The target is a DUF6883 domain-containing protein from Planctomycetota.

Target sequence: MPIPDAERAVVDDAKVRDYLLNLGHPDGGSKAIWFHSLGYTRDDWHYLAADLLAIAMNCDGFDTETTRFGVKYKASGSVGRPNHYPGLVRTVWIVEDNDPPRLVTAYPDDKQ

Starting minibinder sequence: DEEEIKEHEEWLSKLLKLFASPNPQGQRYRAFVIEDYANSKFRGVLKKQLKKLDLKTLKMMEKFMKKDPKFKNGLKVVREAIKEVEKEEQ

Predicted complex (target, then binder):
């Protein structure tokens, strides 16, 4: 079951380019190392953005967490560029009021 | 080689089907991907996958991509696919 309202989901360009794929980011550098190992690069950040957006639209279920800011949806999916070993990523989306789901973060899902 | 081509075909097929809807962010990411593949050795793979889409979707892609000259090479491949699909529907 896809994340509710996933057809309206938003992945912020800067979140992917300047955080998830930015090796120099103080909070995201280790995530960036991991995503680079899957074949993503900062110059081609749109491939990761597309793959993360696809998780919201195609996931087979999700976890929920109600917060004072809204409802968080957590869904995992396999990502990776062609000819790289794929990785399992956990995505976190937030829905505030009637706004579209937007990507909060993504990181390795080490469960598998 | 054949395995490399197959992996690109599979990735493209999934992406292009997923973003067939009018979601504006999906259209933009799709346009970037189409342009990159059009400029690569996988141009033929791109056209093959585009031809699997229906004509309505292809024309929506064309309309989006023609607005910005940075998509000029991808737009050319989309137009080739449209022409070939129209020929098949006669």
């Amino acid at each position: 079951m896809p994340i509710p309202d996933a057809e309206r989901a938003v992945v912020d360009d800067a979140k992917v380019r300047d955080y998830l794929l930015n090796l120099g980011h103080p909070d995201g550098g280790s995530k960036a190392i991991w995503f680079h190992s899957l074949g993503y690069t900062r110059d081609d950040w749109h491939y990761l953005a597309a793959d993360l957006l696809a998780i919201a639209m195609n996931c087979d279920g999700f976890d929920t967490e109600t917060t004072r800011f809204g409802v968080k949806y957590k869904a995992s999916g396999s990502v990776g560029r062609p000819n790289h070993y794929p990785g399992l990523v956990r995505t976190v989306w937030i829905v505030e009021d009637n706004d579209p789901p937007r990507l909060v973060t993504a990181y390795p899902d080490d469960k598998q | 080689d054949e395995e490399e081509i197959k992996e690109h075909e599979e990735w493209l097929s999934k992406l292009l089907k997923l973003f067939a809807s009018p979601n504006p962010q999906g259209q933009r990411y799709r346009a970037f991907v189409i342009e990159d593949y059009a400029n690569s050795k996988f141009r033929g793979v791109l056209k093959k996958q585009l031809k699997k889409l229906d004509l309505k979707t292809l024309k929506m892609m064309e309309k989006f991509m023609k607005k910005d000259p940075k998509f000029k090479n991808g737009l050319k491949v989309v137009r080739e696919a449209i022409k070939e699909v129209e020929k098949e529907e006669q």

All structures and binding effects here are computed predictions, not experimental measurements.

Problem 1. What happens when the starting binder receives E4->D, Q25->I, R28->N and D36->N?

Solution. Predicted affinity decreases sharply. In the parent sequence, E4 touches target N83, Q25 hydrogen-bonds to the target V11 backbone, R28 forms a salt bridge with target D13, and D36 hydrogen-bonds to target H46 and Y47. The variant cannot be placed reliably, so its contacts are unknown.

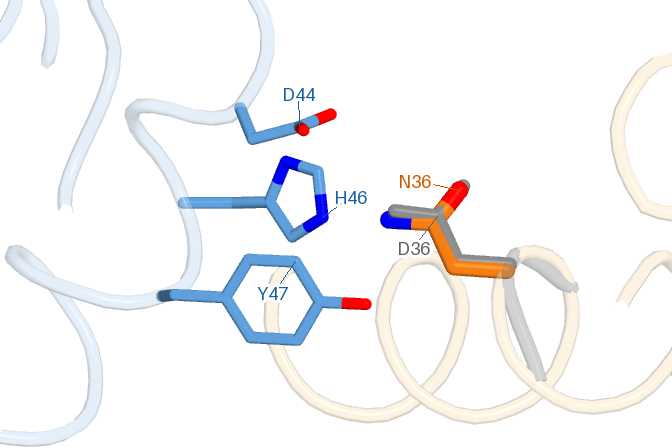
Binder D36->N overlaid on the parent pose, with the old side chain gray, the new one orange, and target D44, H46 and Y47 blue. Dashes in these pictures mark polar contacts in a single prediction; only those that persist from model to model count as bonds in the text.

Problem 2. How does D36->T alone, in binder helix 2, compare with the start?

Solution. It causes a large decrease in predicted affinity and leaves no dependable binding mode. Although D36 lies near the like charge of target D44, its hydrogen bonds to target H46 and Y47 probably outweigh that repulsion. Threonine may lack the geometry to make them.

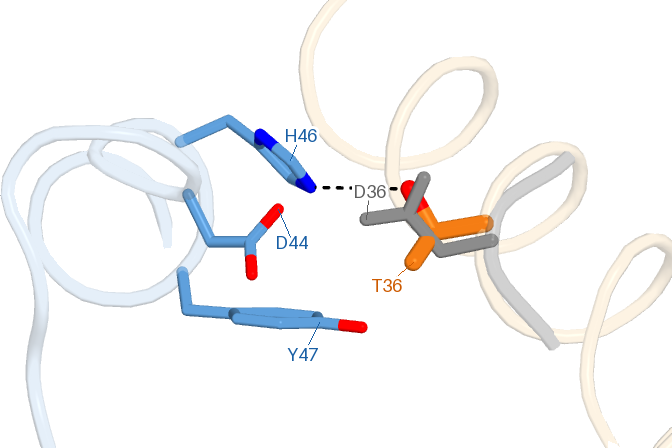
Binder D36->T beside target D44, H46 and Y47.

Problem 3. What does F32->L do in binder helix 2?

Solution. Predicted affinity increases, and this variant becomes the parent sequence. Both side chains rest against target H46, so the contacts do not explain the gain. The smaller leucine may simply fit more comfortably while staying hydrophobic.

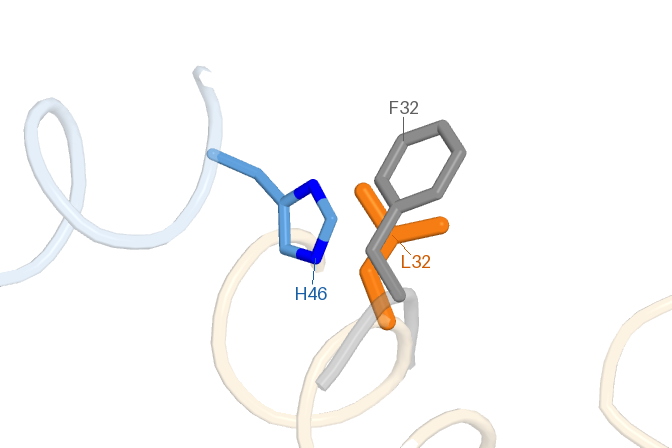
Binder F32->L beside target H46.

Problem 4. How does the binder fare with H8->L, W11->E and S21->Y in helix 1, plus N23->Y in the following loop?

Solution. Predicted affinity decreases steeply, and no trustworthy pose emerges. The parent's W11 lies against target Y47, R81 and P82 and hydrogen-bonds to target D51, which a glutamate could repel. Its N23 bonds to the target backbone at A6, E7 and A9, where tyrosine may be too bulky. Either substitution could be costly, but neither is isolated.

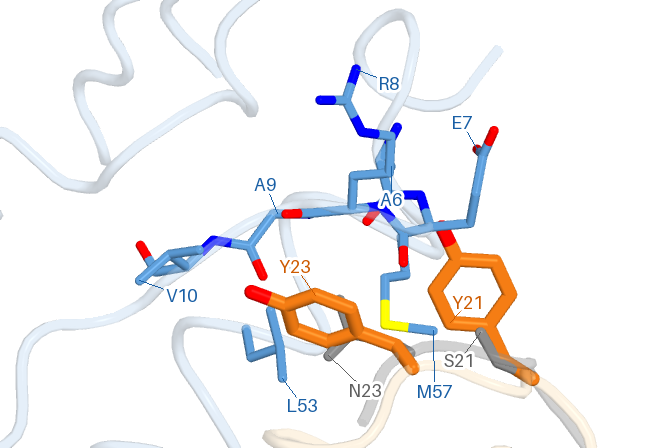
Binder N23->Y and S21->Y overlaid on the parent pose, near target A6 through V10, L53 and M57.

Problem 5. What follows from W11->A, Q25->S, G26->Q and Y29->N in the binder?

Solution. There is a large decrease in predicted affinity. The parent's Y29, in helix 2, nestles against target W45, A49, A50 and L53 and hydrogen-bonds to target D13 and the V11 backbone. Removing both it and W11 plausibly strips away much of the binder's packing surface, although the variant's placement is too uncertain to confirm this.

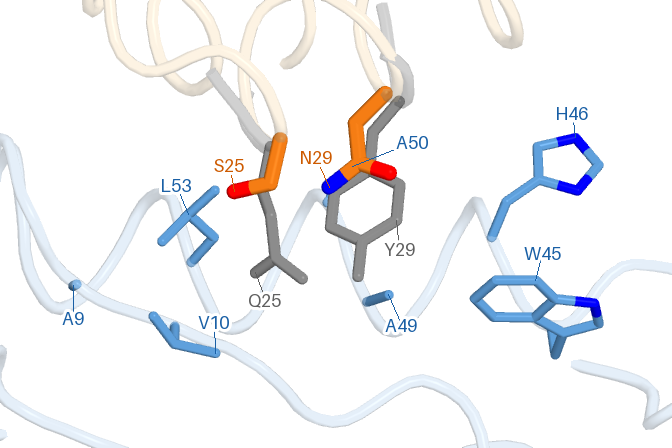
Binder Y29->N and Q25->S overlaid on the parent pose, near target V10, W45, A49, A50 and L53.

Problem 6. Suppose the binder takes E7->L, P24->T and Y29->R. What is the effect?

Solution. Predicted affinity decreases greatly, with no reliable model of the complex. The parent's E7 hydrogen-bonds to the target N83 backbone, which a leucine side chain cannot do, while its P24 only grazes the target. Arginine at binder position 29 would bring charge to a largely nonpolar patch, another possible cause.

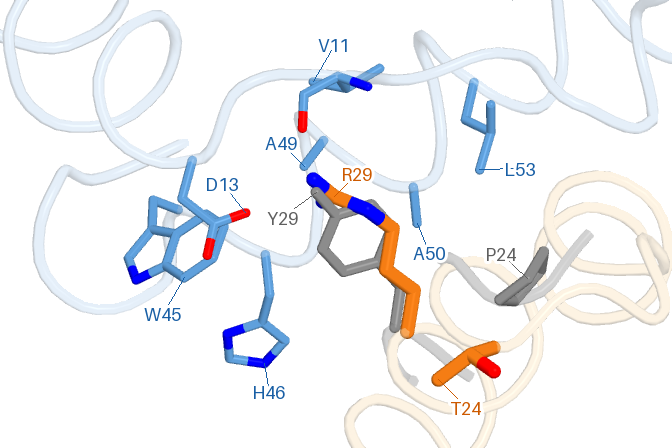
Binder Y29->R and P24->T overlaid on the parent pose, near target V11, D13, W45, A49, A50 and L53.

Problem 7. How do E7->Q in binder helix 1 and G26->S and R30->I in helix 2 act together?

Solution. Predicted affinity increases greatly, and all three enter the parent sequence. Binder Q7 keeps the contact with target P82 and the bond to the target N83 backbone. Where glycine hardly reached target L53, binder S26 meets target L53 and M57, and binder Q25 also gains contact with L53. Binder I30 has no persistent target partner. Fuller packing may help, but the credit belongs to the group.

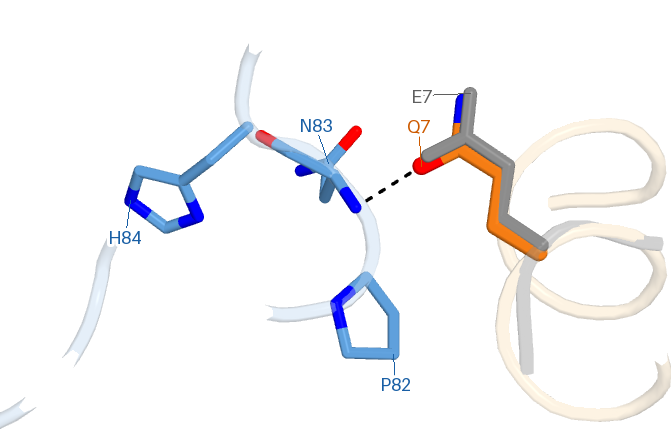
Binder E7->Q beside target P82, N83 and H84.

Problem 8. What comes of giving the binder N23->A, Q25->V, L32->Y and Y37->I?

Solution. A sharp decrease in predicted affinity follows. The substitutions remove the side chains that hydrogen-bond to the target backbone at A6, E7, A9 and V11, along with binder Y37, which touches target Y47 and bonds to target R81. They also return a large ring to binder position 32. Any of these may matter, and no credible pose is available to examine.

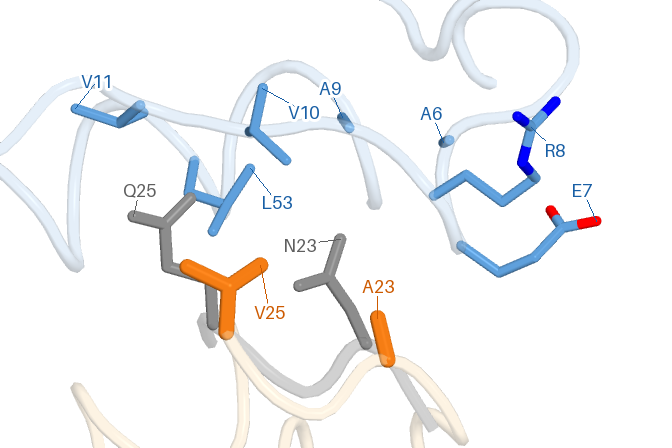
Binder N23->A and Q25->V overlaid on the parent pose, near target A6 through V11 and L53.

Problem 9. How does the binder respond to N23->E, Q25->K and Y29->N?

Solution. Predicted affinity decreases heavily. All three positions lose their hydrogen bonds to the target backbone. Binder N29 touches only target W45 and H46, and binder S26 parts from target L53 and M57. New salt bridges, from binder K25 to target D12 and binder K14 to target D51, apparently cannot compensate.

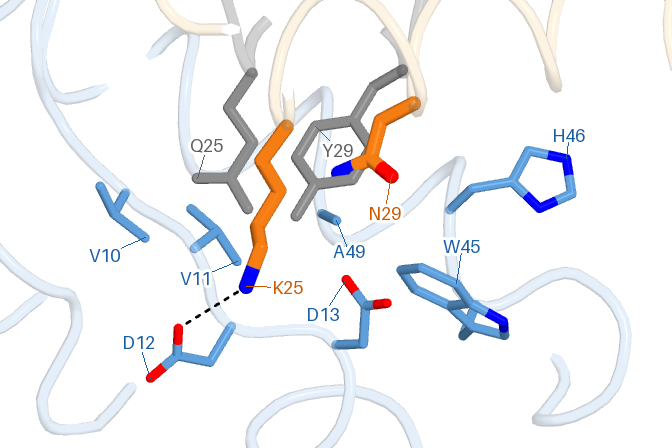
Binder Y29->N and Q25->K near target V10 through D13, W45, H46 and A49.

Problem 10. What does the binder substitution Y29->V do by itself?

Solution. Predicted affinity decreases. Valine sits against target W45, H46, A49 and A50 but gives up tyrosine's contact with target L53 and its hydrogen bonds to target V11 and D13. Binder Q25 also loses hold of target V11 and L53, suggesting that in this sequence the tyrosine supports its neighbor.

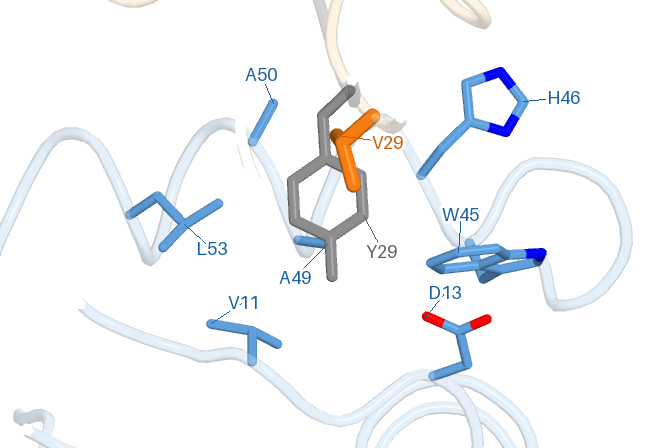
Binder Y29->V among target V11, D13, W45, H46, A49, A50 and L53.

Problem 11. What if the binder combines Q7->F, S21->Y, P22->L and Y29->V?

Solution. The combination increases predicted affinity and becomes the parent sequence. Binder F7 lies against target R81 and P82, while binder W11 trades those partners for target A50. In the binder loop, L22 meets target E7 and M57, and N23 gains bonds to the target backbone at E7 and R8 while losing that at A6. Binder V29 reaches target L53 here, and Y21 only skims the target. Since Y29->V alone is unfavorable, the other substitutions together seem to offset its cost or improve its fit.

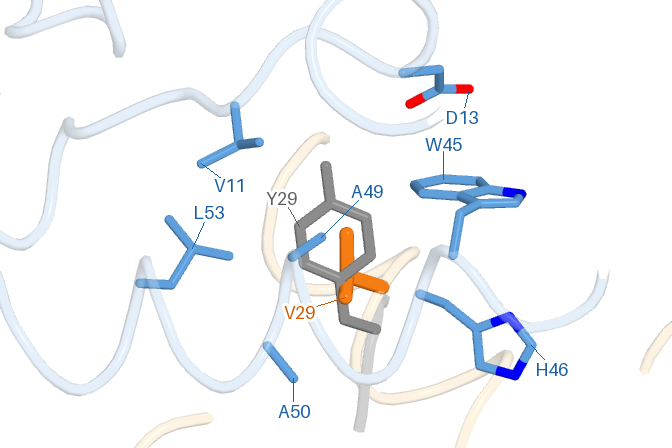
Binder Y29->V with target V11, D13, W45, H46, A49, A50 and L53.

Problem 12. What is the effect of Y21->K at the end of binder helix 1?

Solution. Predicted affinity is essentially unchanged, and the parent sequence keeps tyrosine. Lysine rests on target M57, which tyrosine only brushes, but the salt bridge from binder R28 to target D13 disappears. These effects may cancel, or both may be small.

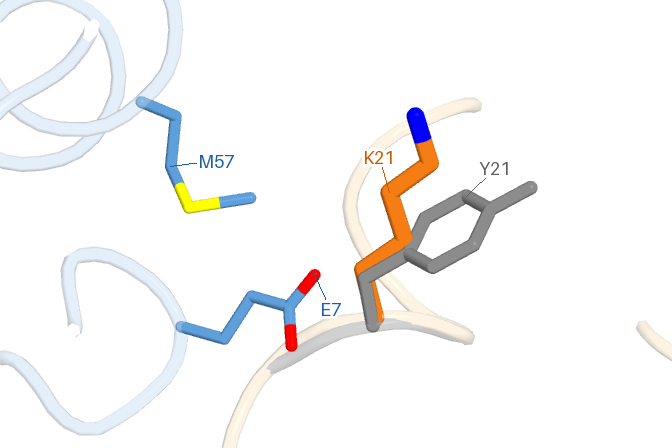
Binder Y21->K beside target E7 and M57.

Problem 13. How does a binder with F7->I, N23->F, V29->T and L32->T compare?

Solution. Its predicted affinity decreases sharply. Binder F23 keeps the main-chain bond to target E7 but cannot supply asparagine's side-chain hydrogen bonds. Binder positions 7, 29 and 32 lose target R81, L53 and W45, respectively, and the salt bridge to target D13 breaks. Lost polar bonds and thinner packing probably both contribute.

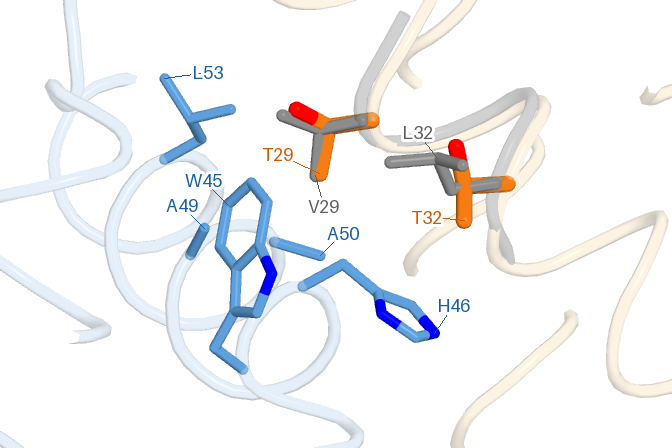
Binder V29->T and L32->T near target W45, H46, A49, A50 and L53.

Problem 14. What results from E4->Q, F7->L and L15->E in binder helix 1, together with D36->E?

Solution. The result is a decrease in predicted affinity. Binder L7 loses target R81, and binder E15 still touches target A50 but puts negative charge near target D51. Binder E36 contacts target H46 and Y47 without hydrogen-bonding, perhaps because it is too long. Gains elsewhere, including a salt bridge from binder K14 to target D51, appear insufficient.

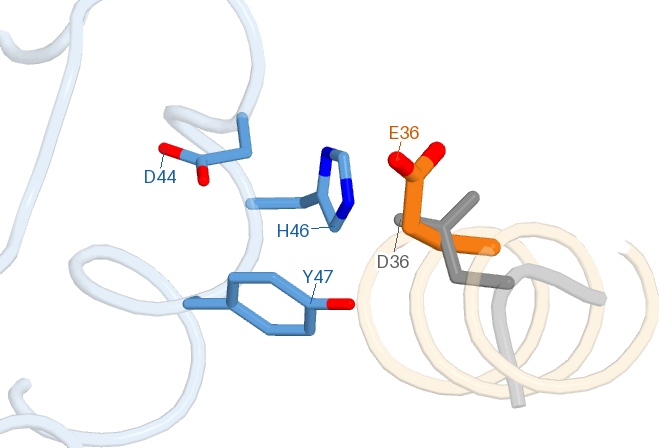
Binder D36->E beside target D44, H46 and Y47.

Problem 15. What happens with H8->V, N23->E and L32->S in the binder?

Solution. Predicted affinity decreases by a wide margin. Binder V8 scarcely reaches target P82, and binder S32 keeps target H46 but loses W45. Binder E23 retains the main-chain bond to target E7 without asparagine's side-chain bonds, plausibly because a carboxylate cannot donate to backbone carbonyls. The salt bridge to target D13 is also lost, and no single cause can be assigned.

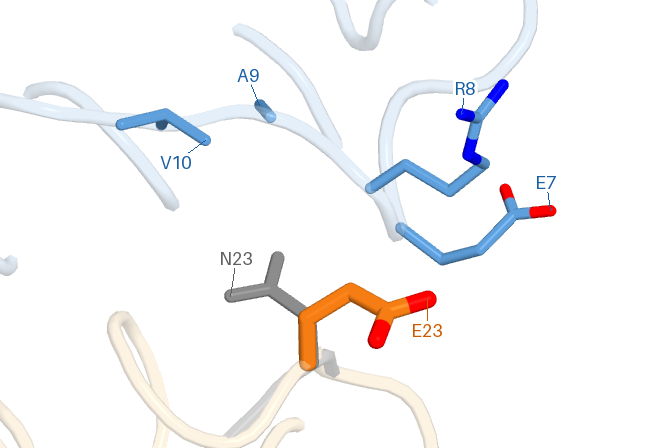
Binder N23->E beside target E7, R8, A9 and V10.

Problem 16. How does the binder fare with Y21->N, Q25->D, R28->K and V29->A?

Solution. Predicted affinity decreases steeply, and the binding mode is uncertain. In the parent sequence, Q25 touches target V10, R28 pairs with target D13, and V29 covers target H46, A49, A50 and L53. Alanine may underfill that patch, and the new aspartate may be repelled by target D12 and D13.

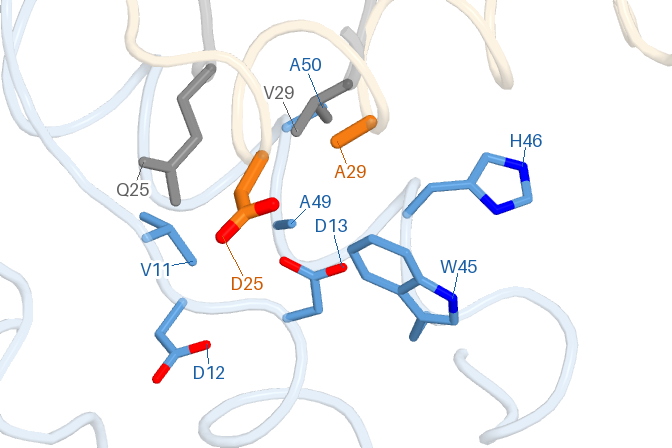
Binder V29->A and Q25->D near target V11, D12, D13, W45, H46, A49 and A50.

The best design overall is the variant from Problem 11. It differs from the start by E7->F, S21->Y, P22->L, G26->S, Y29->V, R30->I and F32->L, and has much higher predicted affinity and a confidently modelled interface.

Final sequence: DEEEIKFHEEWLSKLLKLFAYLNPQSQRVIALVIEDYANSKFRGVLKKQLKKLDLKTLKMMEKFMKKDPKFKNGLKVVREAIKEVEKEEQ

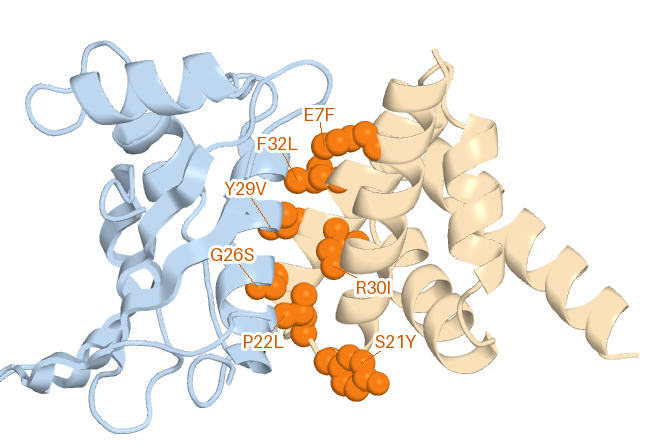
The final complex, with the target pale blue, the binder pale orange and side chains that differ from the start as orange spheres.

The predictions favor a binder that covers the target helix from W45 to M57 with mostly hydrophobic side chains. Binder W11, L15, L18, L22, V29, L32, V33 and Y37 supply these, with W11 also bonding to target D51 and F7 extending the interface to target R81 and P82. Leucine is preferred to phenylalanine at binder position 32. At position 29, tyrosine beats valine in the direct comparison, and valine succeeds only alongside other substitutions. A small serine suits position 26, while position 21 accepts tyrosine or lysine.

Around this core, the models favor well-placed polar groups: binder N23 for the target backbone from E7 to A9, and binder D36 for target H46 and Y47. Binder Q25 rests on target V10, and binder R28 pairs with target D13, though that bridge may be dispensable. The clearest substitution to avoid is D36->T. Evidence from grouped substitutions also argues against replacing binder W11, N23 or Q25, putting small polar residues at positions 29 or 32, and bringing acidic side chains close to target D51.